# Designing a minibinder for a fungal 5-formyltetrahydrofolate cyclo-ligase

The target is 5-formyltetrahydrofolate cyclo-ligase from Agaricomycetes, an enzyme of folate metabolism. The binding site consists mostly of loops, together with a helical stretch near the target's N-terminus. The binder is a three-helix protein of 63 residues.

Target sequence: MSAVLRSQKRALRKSIAEALRKITESDIKEQSRRITERILAAPFFVKSNASSCYLSMPSGEVDTSPLAAAILHSGKALFVPKIDVNKDGHMDFLRIYNQDDLDNLPGGVWGIREPTYQWQDAARMNGTPPLDLIFVPGVAFDASLNRLGHGKGYYDRFITAYTAAAAARGYPRPLLVALALRQQIIPPDQIPMAEHDWKVDIIVSPDEVITNDSTALLV

Starting binder sequence: IDALVARFEHEEDLLDLLKYMKELRRKRLKKKYEAEGWTDEMERELEAEYEDFRREVLEAFRR

Predicted complex (target, then binder):
């Protein structure tokens, strides 16, 4: 990625971070509630069987807790990403089995929840079933479905590897669904995109759902 | 810790989140101990706990 592109991405991340710091906790919760409502009503979710959903940080992004709970309550399979920076940022997707499992994930005193590799003395299911949906995090999304990530490329590398593996087994790739606070959505074509950056298929915000022609009937 | 390190390209942005997390924990502790009140000892314990956490996170980030 060129130095110009990196500089543009950094400037944009800084601008969005400033806007996000102004949002109250209660407003994040309300926007997140509306996002979850839109997802639960959408055909792409109703028809899905297995989703990956990240566990949100304590601040600065959509609160994913209601969505994760709703996936489990709907009887669907939930997987949560776990990144191991010591393995060149390898990303595992670990099965969360039920609400009790989700509620008891260790978060420590700082509220950073991560799945453990074990549940009830057995290894969690890891990364193997066909995912229908991947809920993707990002700093910003534009109306052309471009995604600005946090800069490490974990999701882009995972999506590339997973899509190749799925194709080799005859499975379609999962839909990529962005969760966005209204402050994270910017006008079309404003996010600079490198060759290996993935666009998303759907952006769900509290106010609207943005999609392309191929997924228009699923929202 | 890996989740934190993975989310940031620049140390400045990571440090901003860590400061927010300290404030969030202080708020939760003040609510938990509302009847007893917030003491200097509780503040010192929070600061020590935070500095240990901050050090561990920064060591991981800089590796």
């Amino acid at each position: 990625m060129s130095a110009v592109l990196r500089s543009q991405k950094r400037a944009l991340r800084k601008s969005i971070a400033e806007a996000l710091r102004k949002i109250t906790e209660s407003d994040i919760k309300e926007q997140s509630r509306r996002i979850t409502e839109r997802i639960l009503a959408a055909p792409f979710f109703v028809k899905s069987n297995a989703s990956s959903c990240y566990l949100s940080m304590p601040s600065g992004e959509v609160d994913t807790s209601p969505l994760a709970a709703a996936i489990l309550h709907s009887g669907k399979a939930l997987f949560v990403p776990k990144i191991d920076v010591n393995k060149d940022g390898h990303m595992d997707f670990l099965r969360i089995y039920n609400q009790d499992d989700l509620d008891n994930l260790p978060g420590g005193v700082w509220g950073i929840r991560e799945p453990t590799y074990q549940w009830q003395d057995a290894a969690r299911m890891n990364g193997t079933p066909p995912l229908d949906l991947i809920f993707v995090p990002g700093v910003a999304f534009d109306a052309s479905l471009n995604r600005l990530g946090h800069g490490k490329g974990y999701y882009d590398r995972f999506i590339t590897a997973y899509t190749a593996a799925a194709a080799a087994r005859g499975y379609p790739r999962p839909l990529l669904v962005a969760l966005a606070l209204r402050q994270q959505i910017i006008p079309p074509d404003q996010i600079p995109m490198a060759e290996h950056d993935w666009k998303v298929d759907i952006i769900v915000s509290p106010d609207e759902v943005i999609t392309n022609d191929s997924t228009a009937l699923l929202v | 810790i890996d989740a934190l390190v993975a989310r940031f390209e620049h140390e400045e942005d990571l440090l901003d989140l860590l400061k927010y997390m300290k404030e969030l924990r202080r708020k939760r502790l003040k609510k938990k101990y509302e009847a007893e009140g917030w003491t200097d000892e509780m503040e010192r314990e929070l600061e020590a706990e935070y500095e240990d956490f901050r050090r561990e996170v920064l060591e991981a980030f800089r590796r």

In the starting complex, the binder's first helix lies against target M57, I83, I112 and Y154, and the loop after it meets target R10 and R13. The second and third helices gather around target W110.

The structures and effects described here are all model predictions, and none has been checked by experiment. Each mutant is compared with its parent, the best design at that point.

## The W110 loop and the binder's first helix

Assuming the binder acquires Y50F, the complex is expected to be about as stable as before. Binder Y50, in the third helix, rests against target W110, and phenylalanine does the same. The ring seems sufficient for this contact, with little contribution from the hydroxyl. The starting design remains the parent.

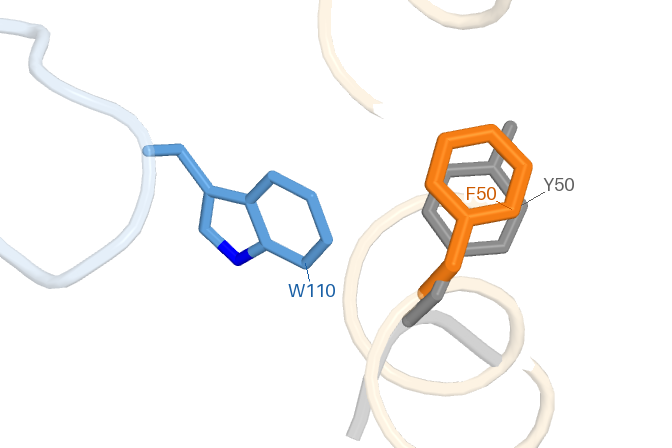
Y50F beside target W110, with the old side chain in gray, the new one in orange and the target in blue. Throughout, dashed lines are the polar contacts of just the one model drawn; a bond that most other predictions lack is treated as absent in the text.

The mutant combining D2Y and Y50F is predicted to bind about as tightly as the parent. Binder D2, in the first helix, touches target V85 and sits near the like charge of target D84. Tyrosine keeps the V85 contact and removes the charge, while F50 stays against target W110. Binder E9 also gains a backbone-to-backbone hydrogen bond with target H150. These changes look helpful but bring no clear advantage, and neither replacement is kept.

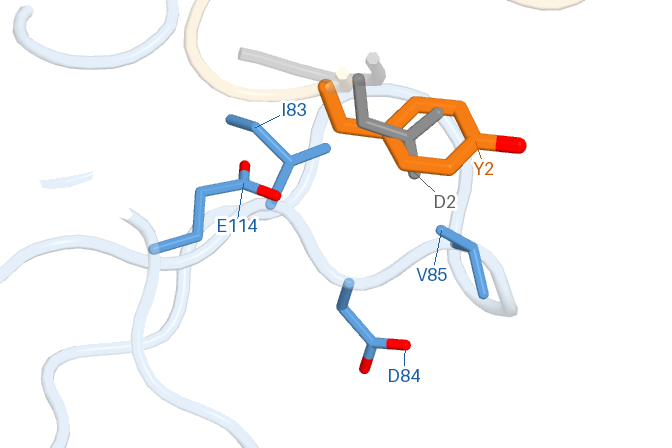
D2Y with target I83, D84, V85 and E114.

In the calculations, A3V leaves binding essentially unchanged. Alanine at this first-helix position touches target E114, and the larger valine also reaches target M57. There appears to be room for a branched side chain but little reward for it, so alanine stays.

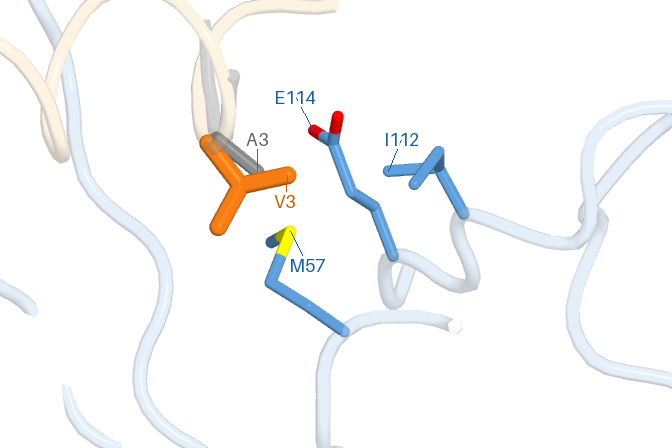
A3V with target M57, I112 and E114.

Predicted binding after D2Y alone remains comparable to the parent's. Tyrosine again lies against target V85 and removes the acid near target D84. This suggests that the repulsion costs little, perhaps because water screens it. The parent is unchanged.

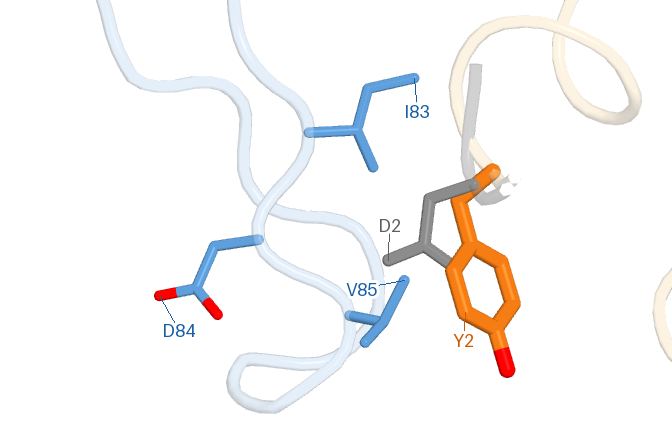
D2Y with target I83, D84 and V85.

## The second helix at V109 and S59

If the binder takes on R25K and V57A, the modelled complex becomes more stable. Binder R25, in the second helix, leans on target V109 and W110. Lysine keeps the W110 contact and donates a hydrogen bond to the backbone of V109. Binder position 57, in the third helix, has no lasting target contact as either valine or alanine.

Elsewhere, binder L4 reaches target M57 and binder D13 forms a salt bridge with target R10, while binder E49 leaves W110 and binder D2 comes near the like charge of target E114. The shorter lysine may suit the loop backbone better, but A57 could also alter how the helices settle, so the gain belongs to the pair. Both replacements pass into the new parent.

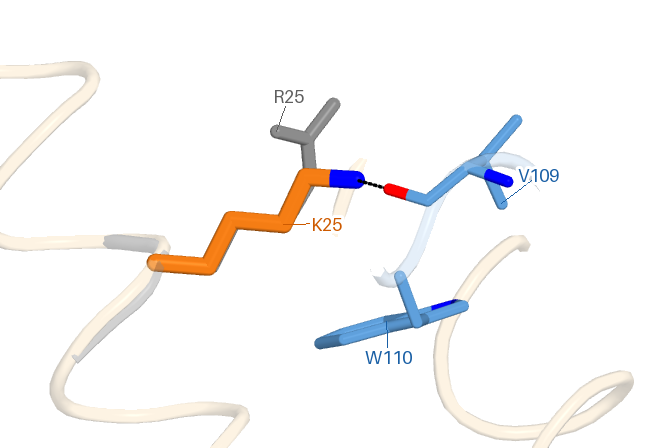
R25K with target V109 and W110, the old binder superimposed on the new pose.

The mutant carrying L15E and K25R is predicted to bind less tightly than this parent. The restored arginine lies against target V109 and W110 without the backbone hydrogen bond. Binder position 15, also in the second helix, has no persistent target contact before or after. The lost bond is a plausible cause, although exchanging leucine for a charged residue could also disturb the binder itself. Neither replacement is kept.

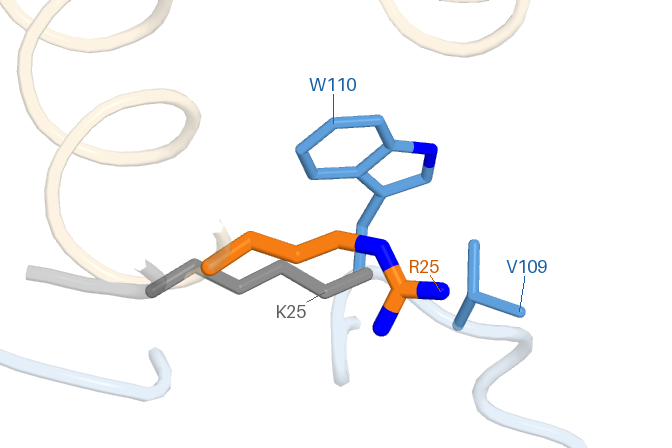
K25R with target V109 and W110.

Y20K is computed to weaken binding. In the parent, this second-helix tyrosine rests on target R21 and S59, whereas lysine only grazes them. A broad ring probably suits this surface better than a flexible, positive side chain beside an arginine. New salt bridges from binder E9 and D16 evidently do not compensate, and binder I1 and D2 lose their backbone hydrogen bonds to target E114. The parent keeps Y20.

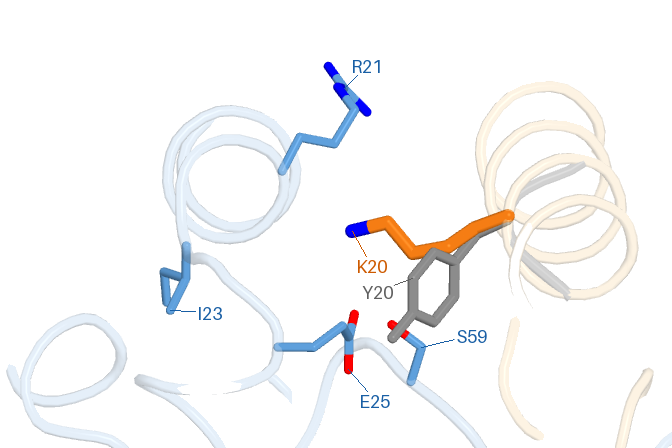
Y20K with target R21, I23, E25 and S59, the old binder superimposed on the new pose.

## The target's basic helix

Modelled binding deteriorates after H10Q. Binder H10 lies in the loop after the first helix and touches target R10, as does the glutamine. The difference appears nearby, where binder E12 and D13 lose their salt bridges to R10, although binder E9 gains one with target R13. Histidine may help hold R10 where those acids can reach it, and it is retained.

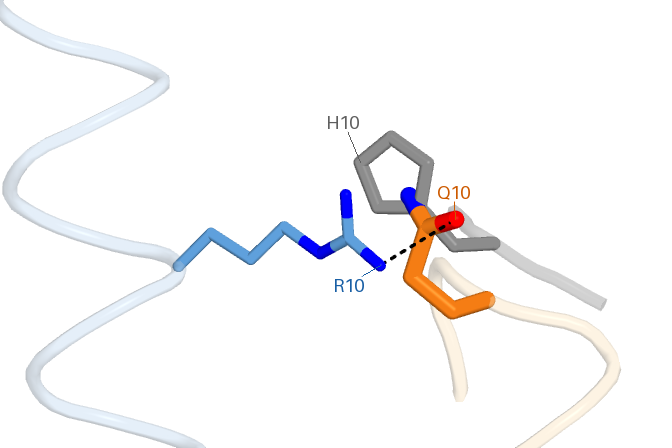
H10Q with target R10.

Should the binder acquire D16Y, the complex is expected to be less stable. Binder D16, in the second helix, only brushes target K14 and R21, while tyrosine settles against R21. Binder E12 and D13 lose their salt bridges to target R10, with D13 turning to target R21 and binder E9 pairing with target R13. Removing an acid beside this positive surface and rearranging the charge pairs probably costs more than the ring contributes. The replacement is dropped.

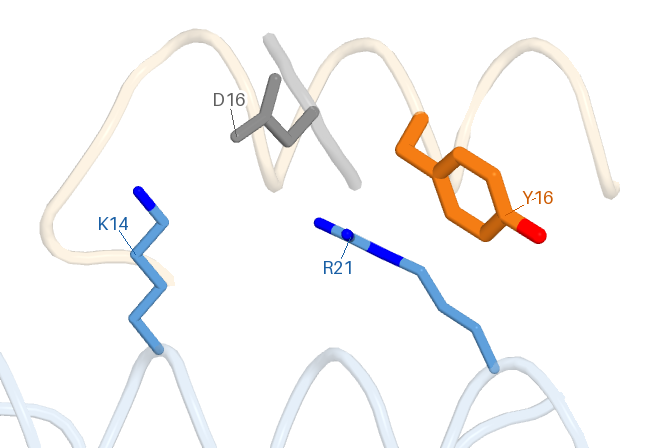
D16Y with target K14 and R21.

## The far end of the second helix and W110

The K27R mutant is predicted to bind about as tightly as the parent. Neither side chain makes a lasting target contact from this second-helix position, and the charge is conserved, so there is little reason to expect a difference. The parent keeps K27.

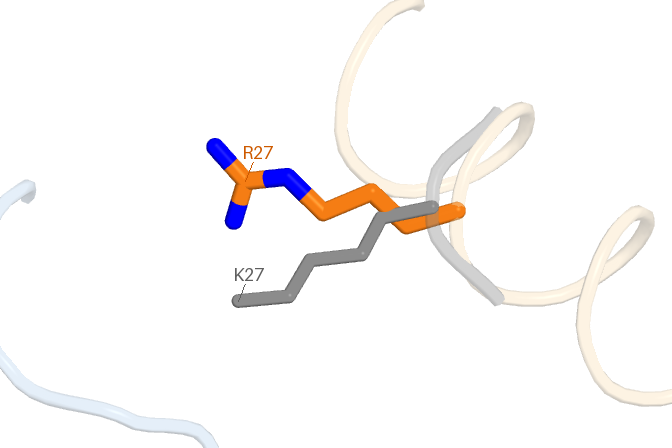
K27R, with no target residue near enough to be shown.

Together, K25R and Y50F are computed to weaken binding. Arginine again gives up the hydrogen bond to the backbone of target V109, while F50 preserves the contact with target W110. Binder L24 also loses touch with target S59. Y50F is neutral in the starting design and both mutants that restore R25 fare worse, which points to position 25, although no mutant changes it alone. Neither replacement is carried forward.

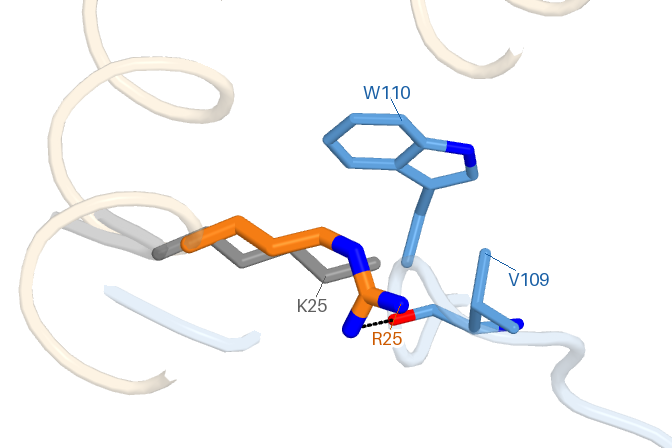
K25R beside target V109 and W110.

Predicted binding after E36Q remains comparable. This position, late in the second helix, does not engage the target as either an acid or an amide, so its charge seems unimportant to the interface. The parent stays as it is.

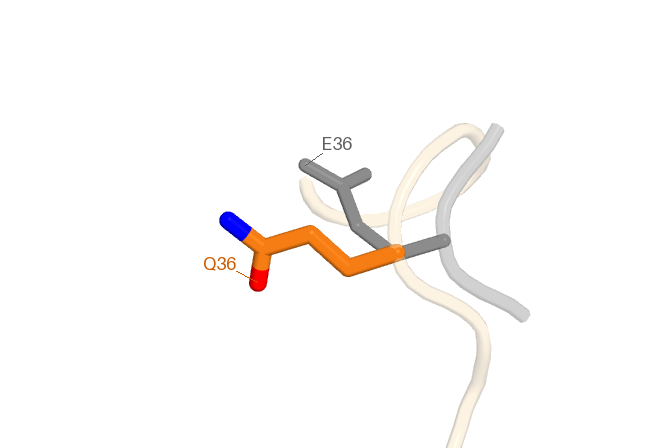
E36Q, with no target residue near enough to be shown.

## The loops around M57, I112 and H150

With R7L and F8H in the binder, the modelled complex is about as stable as before. Binder R7, at the end of the first helix, touches target M57 and H150 and forms a salt bridge with target E61. Leucine keeps only the H150 contact. In the adjoining loop, binder F8 skims target H150 and K152, and histidine skims only K152. Binder M21 meanwhile shifts from target P58 to M57. The salt bridge may be dispensable, or other changes may offset its loss. Neither replacement is adopted.

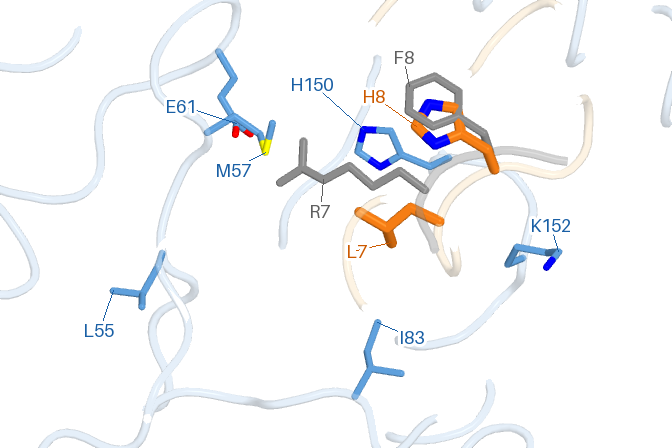
R7L and F8H with target L55, M57, E61, I83, H150 and K152.

The mutant with H10V and M21S is predicted to bind less tightly than the parent. Valine loses the histidine's contact with target R10, and the salt bridges from binder E12 and D13 to R10 disappear, as they do with H10Q. In the second helix, binder M21 lies against target P58 and I112, whereas serine touches target W110 and hydrogen bonds to its backbone. Both the disrupted charge pairs and the loss of methionine's nonpolar bulk could contribute, and this mutant cannot separate them. The parent retains H10 and M21.

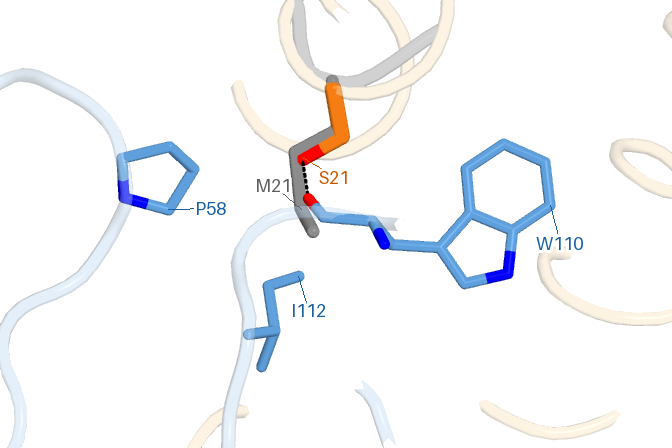
M21S with target P58, W110 and I112, the old binder superimposed on the new pose.

## Target R21 and the binder's N-terminus

L17D is computed to strengthen binding by a large margin. Binder L17, in the second helix, makes only glancing contact with target R21. Aspartate forms a salt bridge with that arginine, and no other contact changes. The likely explanation is that a negative charge now meets a positive group to which leucine offers very little. This mutant becomes the parent.

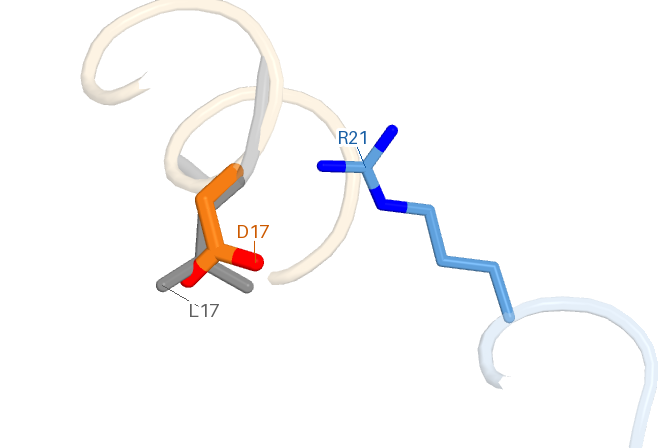
L17D with target R21.

Modelled binding deteriorates after I1S. The binder's N-terminal isoleucine hydrogen bonds through its backbone to target E114. Serine bonds to E114 and to the backbone of target I112. Binder A3 and R7 gain contact with I112, but binder M21 loses it, and binder L24 leaves target S59. The contacts do not clearly explain the result, though poorer seating of the second helix is one possibility. The replacement is not kept.

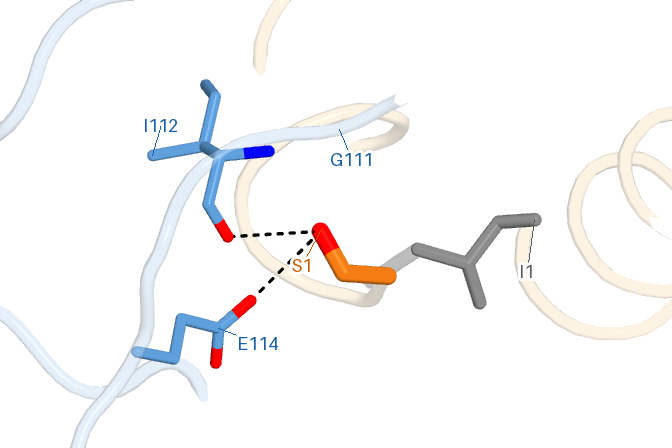
I1S with target G111, I112 and E114.

## The whole interface

The best design carries L17D, R25K and V57A. It is predicted to bind far better than the starting design, and its interface is modelled with confidence.

Final binder sequence: IDALVARFEHEEDLLDDLKYMKELKRKRLKKKYEAEGWTDEMERELEAEYEDFRREALEAFRR

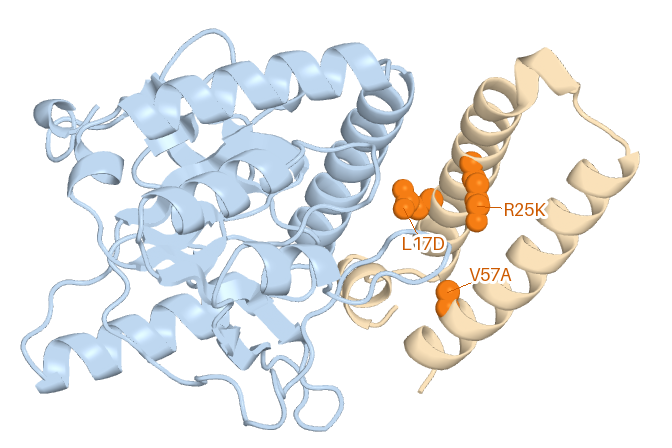
The final complex, with the target in pale blue, the binder in pale orange and the side chains that differ from the start as orange spheres.

The predictions favor acidic side chains facing the target's basic helix. The clearest case is aspartate at binder position 17, opposite target R21. Binder E9, E12 and D13 continue the pattern across target R10, R13 and K14, and histidine at binder position 10 appears to support the pairing with R10.

Toward the target's loops, the favored design has an aromatic ring at position 20, methionine at 21, aromatic residues at 50 and 53 against target W110, and lysine at 25 reaching the backbone of target V109. The evidence for binder M21 and K25 comes from paired replacements, and F53 is never varied. Binder positions 2, 3, 7, 8, 27, 36 and 50 tolerate the replacements tried without gaining from them.

The predictions argue against lysine at binder position 20, tyrosine in place of D16, glutamine or probably valine in place of H10, and serine at the N-terminus. An added hydrogen bond or packing contact does not ensure better predicted binding, particularly when existing contacts elsewhere are lost with it.